Designing a nanobody against the WH1 domain of Still life

The target is the WH1 domain of Drosophila melanogaster protein still life, isoform SIF type 1: RRDGHLLSSFRLWAEVFHVSASGAGTVKWQQVSEDLVPVNITCIQDSPECIFHITAYNSQVDKILDVRLVQPGTRIGQASECFVYWKDPMTNDTWGLNFTSPIDAKQFRECCSPSFKFS

The starting binder is a 121-residue nanobody: EVQLLESGGGEVQPGGSLRLSCAASGFSLSRAMMHWYRQAPGKQREWVSTISRGRPGPYASSVKGRFTISRDNAKNTLYLQMSSLRAEDTAVYYCAKFRIGGDPDYIDLYWGQGTLVTVKP

Backbone model:
Amino acid sequence: RRDGHLLSSFRLWAEVFHVSASGAGTVKWQQVSEDLVPVNITCIQDSPECIFHITAYNSQVDKILDVRLVQPGTRIGQASECFVYWKDPMTNDTWGLNFTSPIDAKQFRECCSPSFKFS
Amino acid sequence: EVQLLESGGGEVQPGGSLRLSCAASGFSLSRAMMHWYRQAPGKQREWVSTISRGRPGPYASSVKGRFTISRDNAKNTLYLQMSSLRAEDTAVYYCAKFRIGGDPDYIDLYWGQGTLVTVKP
């Protein structure tokens, strides 16, 4: 039995999208994966706040996603039932995951949303 | 410029079949993750199915086993084959693609104008 925390690691398949904060004042989504890629979500800290390490690689084994998502405090938005996004406060970049189904999108939100209660 | 144009809707009896088409222009359909959505009168738009690089599915539980998503890359056209239609399938059907680049609205989808499917008693 786990201590009521999210699973320590799991994998969901998605297309990866990115909005660079430094891009010339124009906000636009760029797809950084060429197809579905496995997105690994690992809880690397559960106190005082939850930190999720989210990583993905393309087929050439280049790292295309490598961010930390901190809960509580990170709003996970949803552009469609299949697409979720969040802002990385370290870079002000926005990252998006386009899942093939709402089930996977919901699982990502639940994995990263049910965090520890406030201290 | 991305354009999506749905067609093939109409009236059908319960148990009947229809094939919806979505003609795409401005991008290669073969490389895109494409969705079908539907919106019944007075309801929120709901996801129906997805296809990614020729892998049909997944499907919403309400349509699984009755609907098949497919595409013809040579015609740049997405299809939704619907069979065993029921009254609850009555809706405007939309094909959709995630919006990429060039536009200030980074959290939206391209939508077609939709095609109406009416299943009569």

Numbering is sequential along each chain, not an antibody scheme, and residues belong to the binder unless assigned to the target. The site includes the target's strand residues F17, A79, F83 and N98, and its loop residues W29, D35, L36, E81 and T100. At the start, CDR1 and CDR2 meet target D35, L36 and T100, framework W47 rests on target S101 and P102, and CDR3 covers target F17, W29 and F83.

All structures and outcomes here are computed predictions, untested by experiment.

1. Looking at P58E with P104M, the predicted binding verdict is strongly favorable. In CDR2, proline lies against target T100 and S101; glutamate keeps the T100 contact and adds a hydrogen bond to it, despite the like charge of target D104 nearby. Position 104 in CDR3 only grazes target V27 either way. The hydrogen bond is a plausible cause, but neither edit is isolated. Both carry forward.

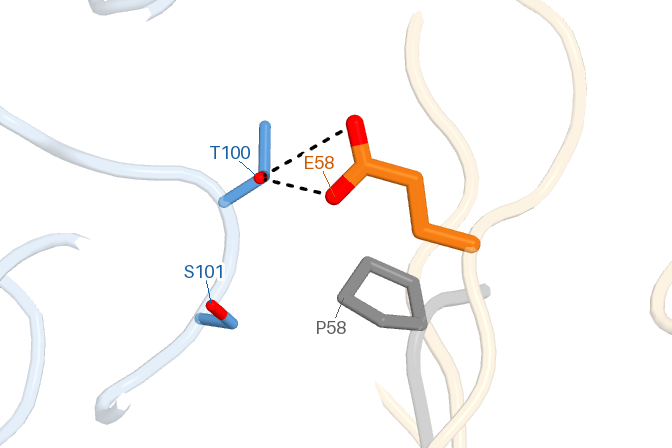
P58E beside target T100 and S101, with the old side chain gray, the new one orange and target residues blue. These views use one predicted model apiece and draw its polar contacts as dashes; only those that persist from model to model count as bonds in the text.

2. The binder bearing M33Y and E58L is predicted to engage the target far less tightly than the running best does. Beforehand, M33 in CDR1 contacts target E15, L36 and T100, and E58 hydrogen-bonds to target T100. Afterward, neither new residue can be placed reliably, so contacts cannot explain the loss. Both edits are dropped.

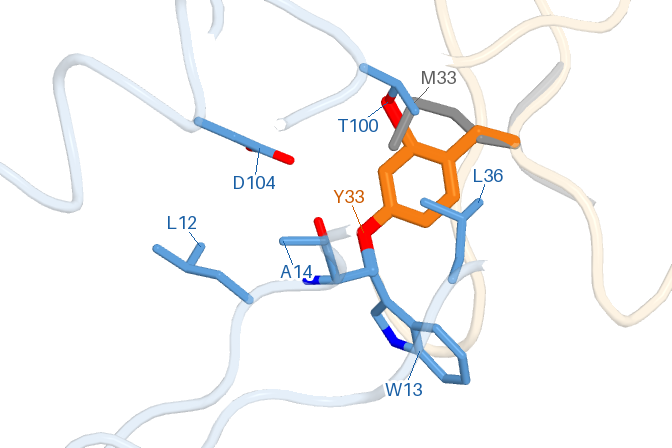
M33Y near target W13, L36 and T100, with the old binder laid onto the new pose.

3. When S28T and I107V are introduced into the running best, predicted binding is essentially unchanged. Position 28 in CDR1 has no lasting contact in either form. In CDR3, valine touches target W29, A79 and F83 just as isoleucine does, suggesting that the extra carbon is dispensable. The running best stands.

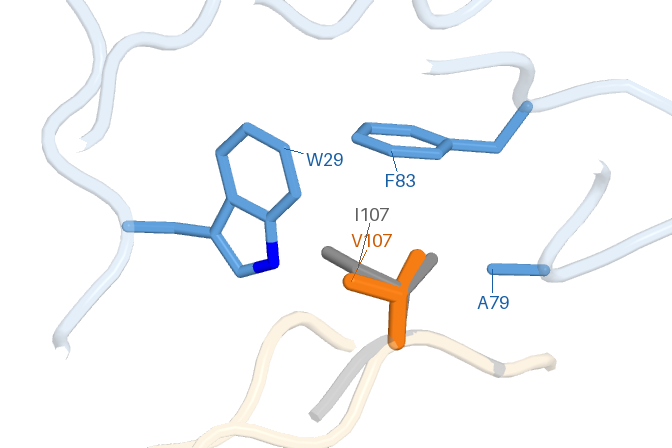
I107V with target W29, A79 and F83.

4. For E58V with F98L, the predicted verdict is unfavorable. Valine's side chain cannot hydrogen-bond to target T100 and hardly reaches it. In CDR3, leucine keeps phenylalanine's contacts with target F17 and N98 but loses target F83. Either loss could matter, and the pair is set aside.

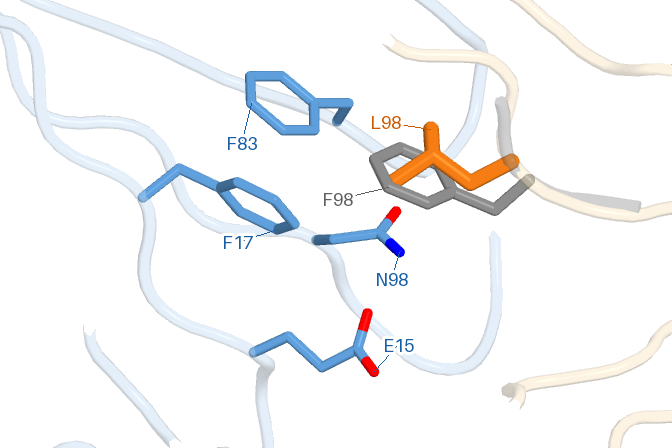
F98L among target E15, F17, F83 and N98.

5. The binder bearing F98L, I107V and L109D is expected to engage the target more tightly than the running best does. Here L98 retains target F17, F83 and N98, and V107 retains isoleucine's partners. In CDR3, L109 has no stable contact, whereas aspartate hydrogen-bonds to the backbone of target E81. Framework Y37 also gains contact with target E81 and P102, and R45 forms a salt bridge to target E81. This network may explain the gain, and leucine's acceptability here casts suspicion on E58V in step 4. All three edits carry forward.

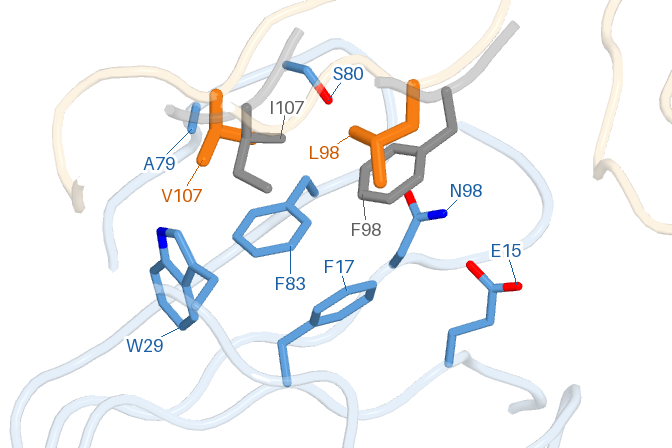
F98L and I107V with target F17, W29, A79, F83 and N98.

6. When L98Y and G102N are introduced, predicted binding is greatly weakened. Tyrosine exchanges leucine's contacts with target F17, F83 and N98 for target C82. Since phenylalanine fits here, the added hydroxyl may be the difficulty. In CDR3, G102 only brushes target V27 and K28, while asparagine makes a backbone-to-backbone hydrogen bond with the latter; it could also be reshaping the loop. Neither edit is kept.

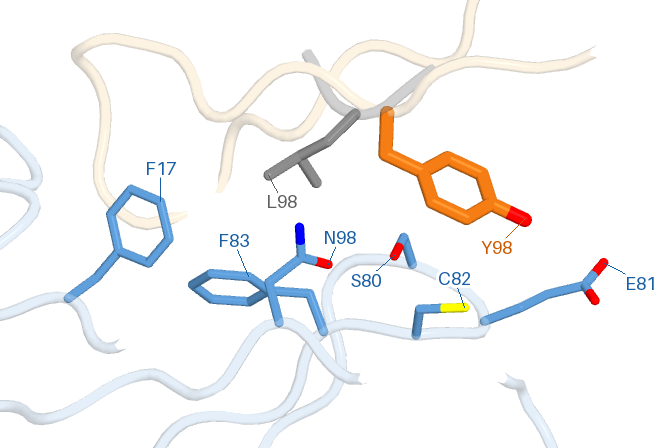
L98Y near target F17, C82, F83 and N98.

7. Looking at M33L with M104L, the computed binding verdict is neutral. L33 keeps target E15 and L36 but loses target T100. M104 by now lies against target V19, V27 and T94; leucine keeps these and replaces a backbone hydrogen bond to target W29 with packing. Similar hydrophobic side chains appear to serve about equally, and the running best stays.

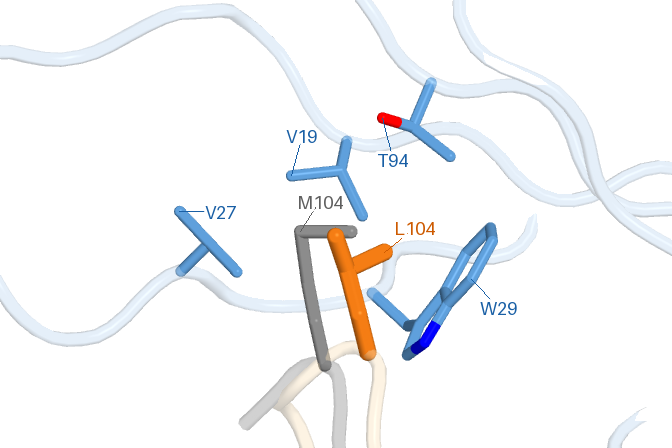
M104L with target V19, V27, W29 and T94.

8. The binder bearing L98E and D109I is predicted to engage the target less tightly. Glutamate hydrogen-bonds to target S80 and N98 but gives up leucine's packing against the target's F17 and F83 rings, probably poor surroundings for a charge. Isoleucine loses aspartate's bond to target E81, and Y37 and R45 release that residue too. Both edits are discarded.

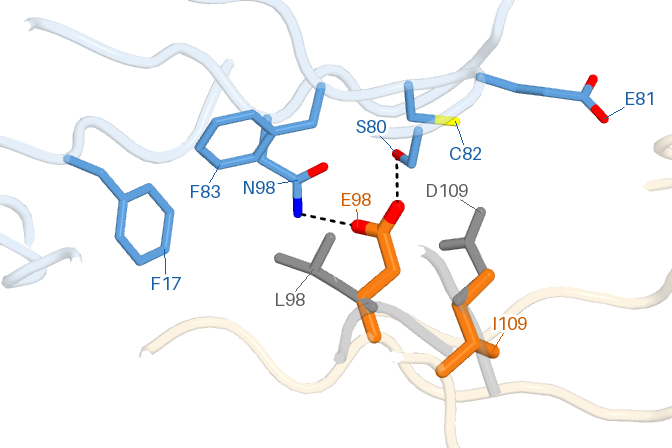
L98E and D109I near target F17, S80, E81, F83 and N98.

9. When T50N, R53N and I100V are introduced, modelled binding stays about the same. In CDR2, N50 still touches target T100 but lacks threonine's hydrogen bond to its backbone, and N53 trades a salt bridge with target D35 for a hydrogen bond and packing. In CDR3, V100 keeps target F17 and W29. Retaining the same partners may be enough. The running best is unchanged.

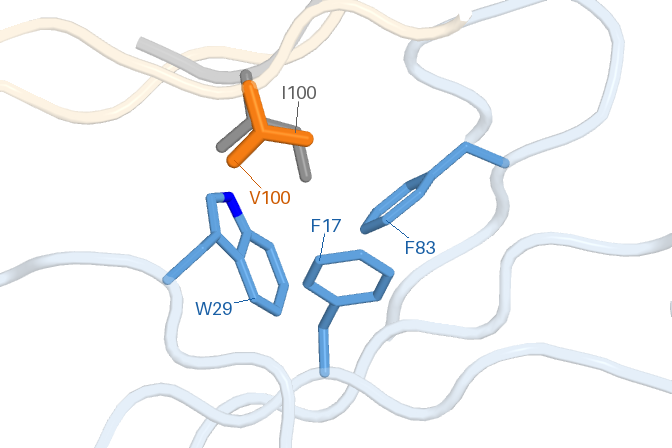
I100V with target F17, W29 and F83.

10. For R53N, D103V and D108M, the predicted verdict is probably unfavorable. N53 again swaps its salt bridge to target D35 for a hydrogen bond. In CDR3, position 103 only skims target V27 and W29, and position 108 target A79 and S80, before and after. R45 loses its bridge to target E81, but the contacts give no clear cause. None of the edits is kept.

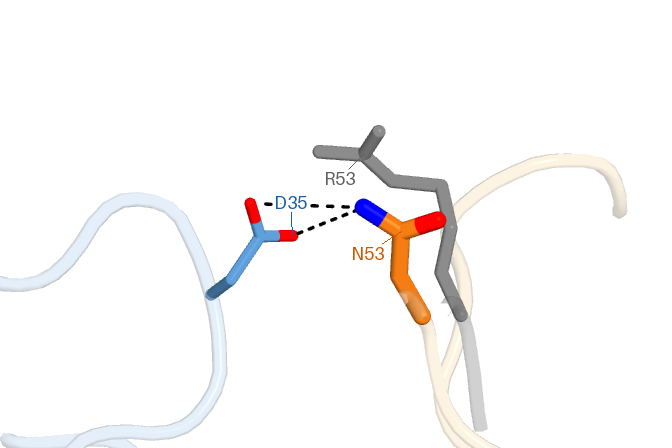
R53N beside target D35.

11. The binder bearing M104L and V107I is expected to engage the target about as tightly as the running best does. L104 keeps target V19 and V27, loses target T94, and lies against target W29 instead of hydrogen-bonding to it. I107 keeps valine's partners. Both positions seem tolerant of conservative swaps, and the running best stands.

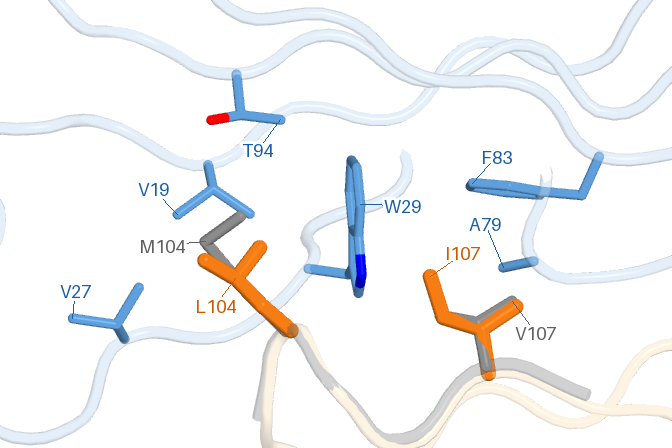
M104L and V107I with target V19, V27, W29, A79, F83 and T94.

12. When L98M and D103M are introduced, predicted binding is probably weakened. M98 touches target F17, F83 and N98 as leucine does, while position 103 goes from glancing contacts to resting on target T26. These contacts do not explain a decline, although step 10 also removes D103. Both edits are dropped.

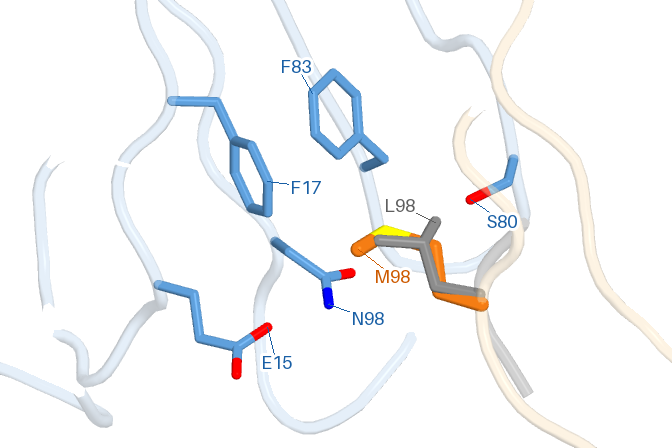
L98M among target F17, F83 and N98.

13. Looking at G57P with G102D, the predicted verdict is slightly favorable. Position 57 in CDR2 has no persistent contact either way, and D102 only brushes target K28, as glycine does. Replacing glycines may stiffen the loops, or aspartate may attract the lysine, but the contacts establish neither. Both edits carry forward.

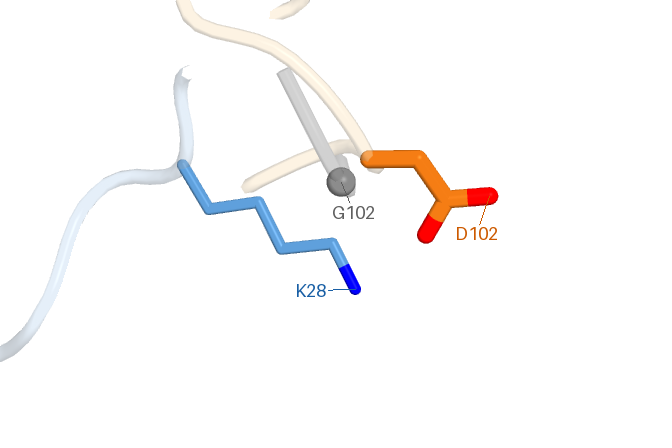
G102D beside target K28.

14. The binder bearing S28T and D108G is predicted to engage the target about as tightly as the running best does. Position 28 still has no regular partner, and position 108 still only grazes target A79 and S80. R45 loses its bridge to target E81, suggesting that this bridge is not essential. Neither edit is kept.

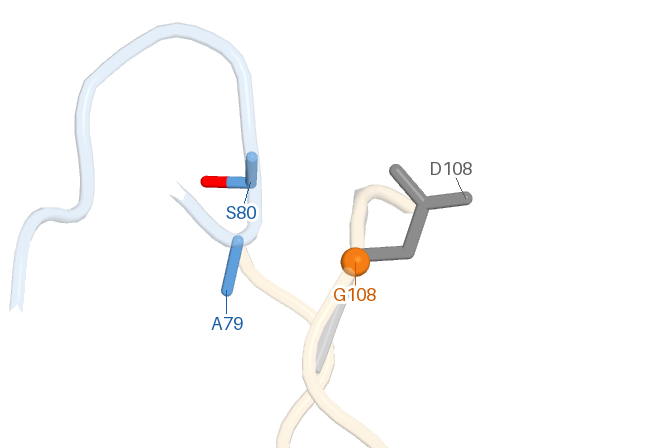
D108G near target A79 and S80.

The overall best comes from step 13 and is predicted to bind far better than the start, with a confidently modelled interface. It carries G57P, P58E, F98L, G102D, P104M, I107V and L109D: EVQLLESGGGEVQPGGSLRLSCAASGFSLSRAMMHWYRQAPGKQREWVSTISRGRPPEYASSVKGRFTISRDNAKNTLYLQMSSLRAEDTAVYYCAKLRIGDDMDYVDDYWGQGTLVTVKP

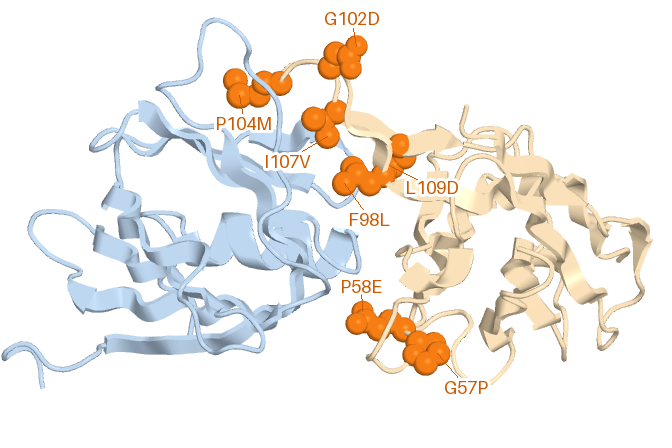
The final complex, with the target pale blue, the binder pale orange and side chains that differ from the start as orange spheres.

The predictions favor moderate-sized hydrophobic side chains against the target's F17, W29 and F83: leucine at binder position 98, and isoleucine or valine at 100 and 107. Around target T100, they favor a hydrogen-bonding glutamate at 58 and methionine or leucine at 33, with W47 covering target S101 to I103 and R53 pairing with target D35. Aspartate at 109 accompanies the contacts of Y37 and R45 with target E81, although its own hydrogen bond is not evident in the final model.

The predictions disfavor designs with tyrosine or glutamate at 98, tyrosine at 33, leucine or valine at 58, or isoleucine at 109, and probably those with hydrophobic replacements for D103. Each of these comes with other edits, so the individual preferences remain inferences.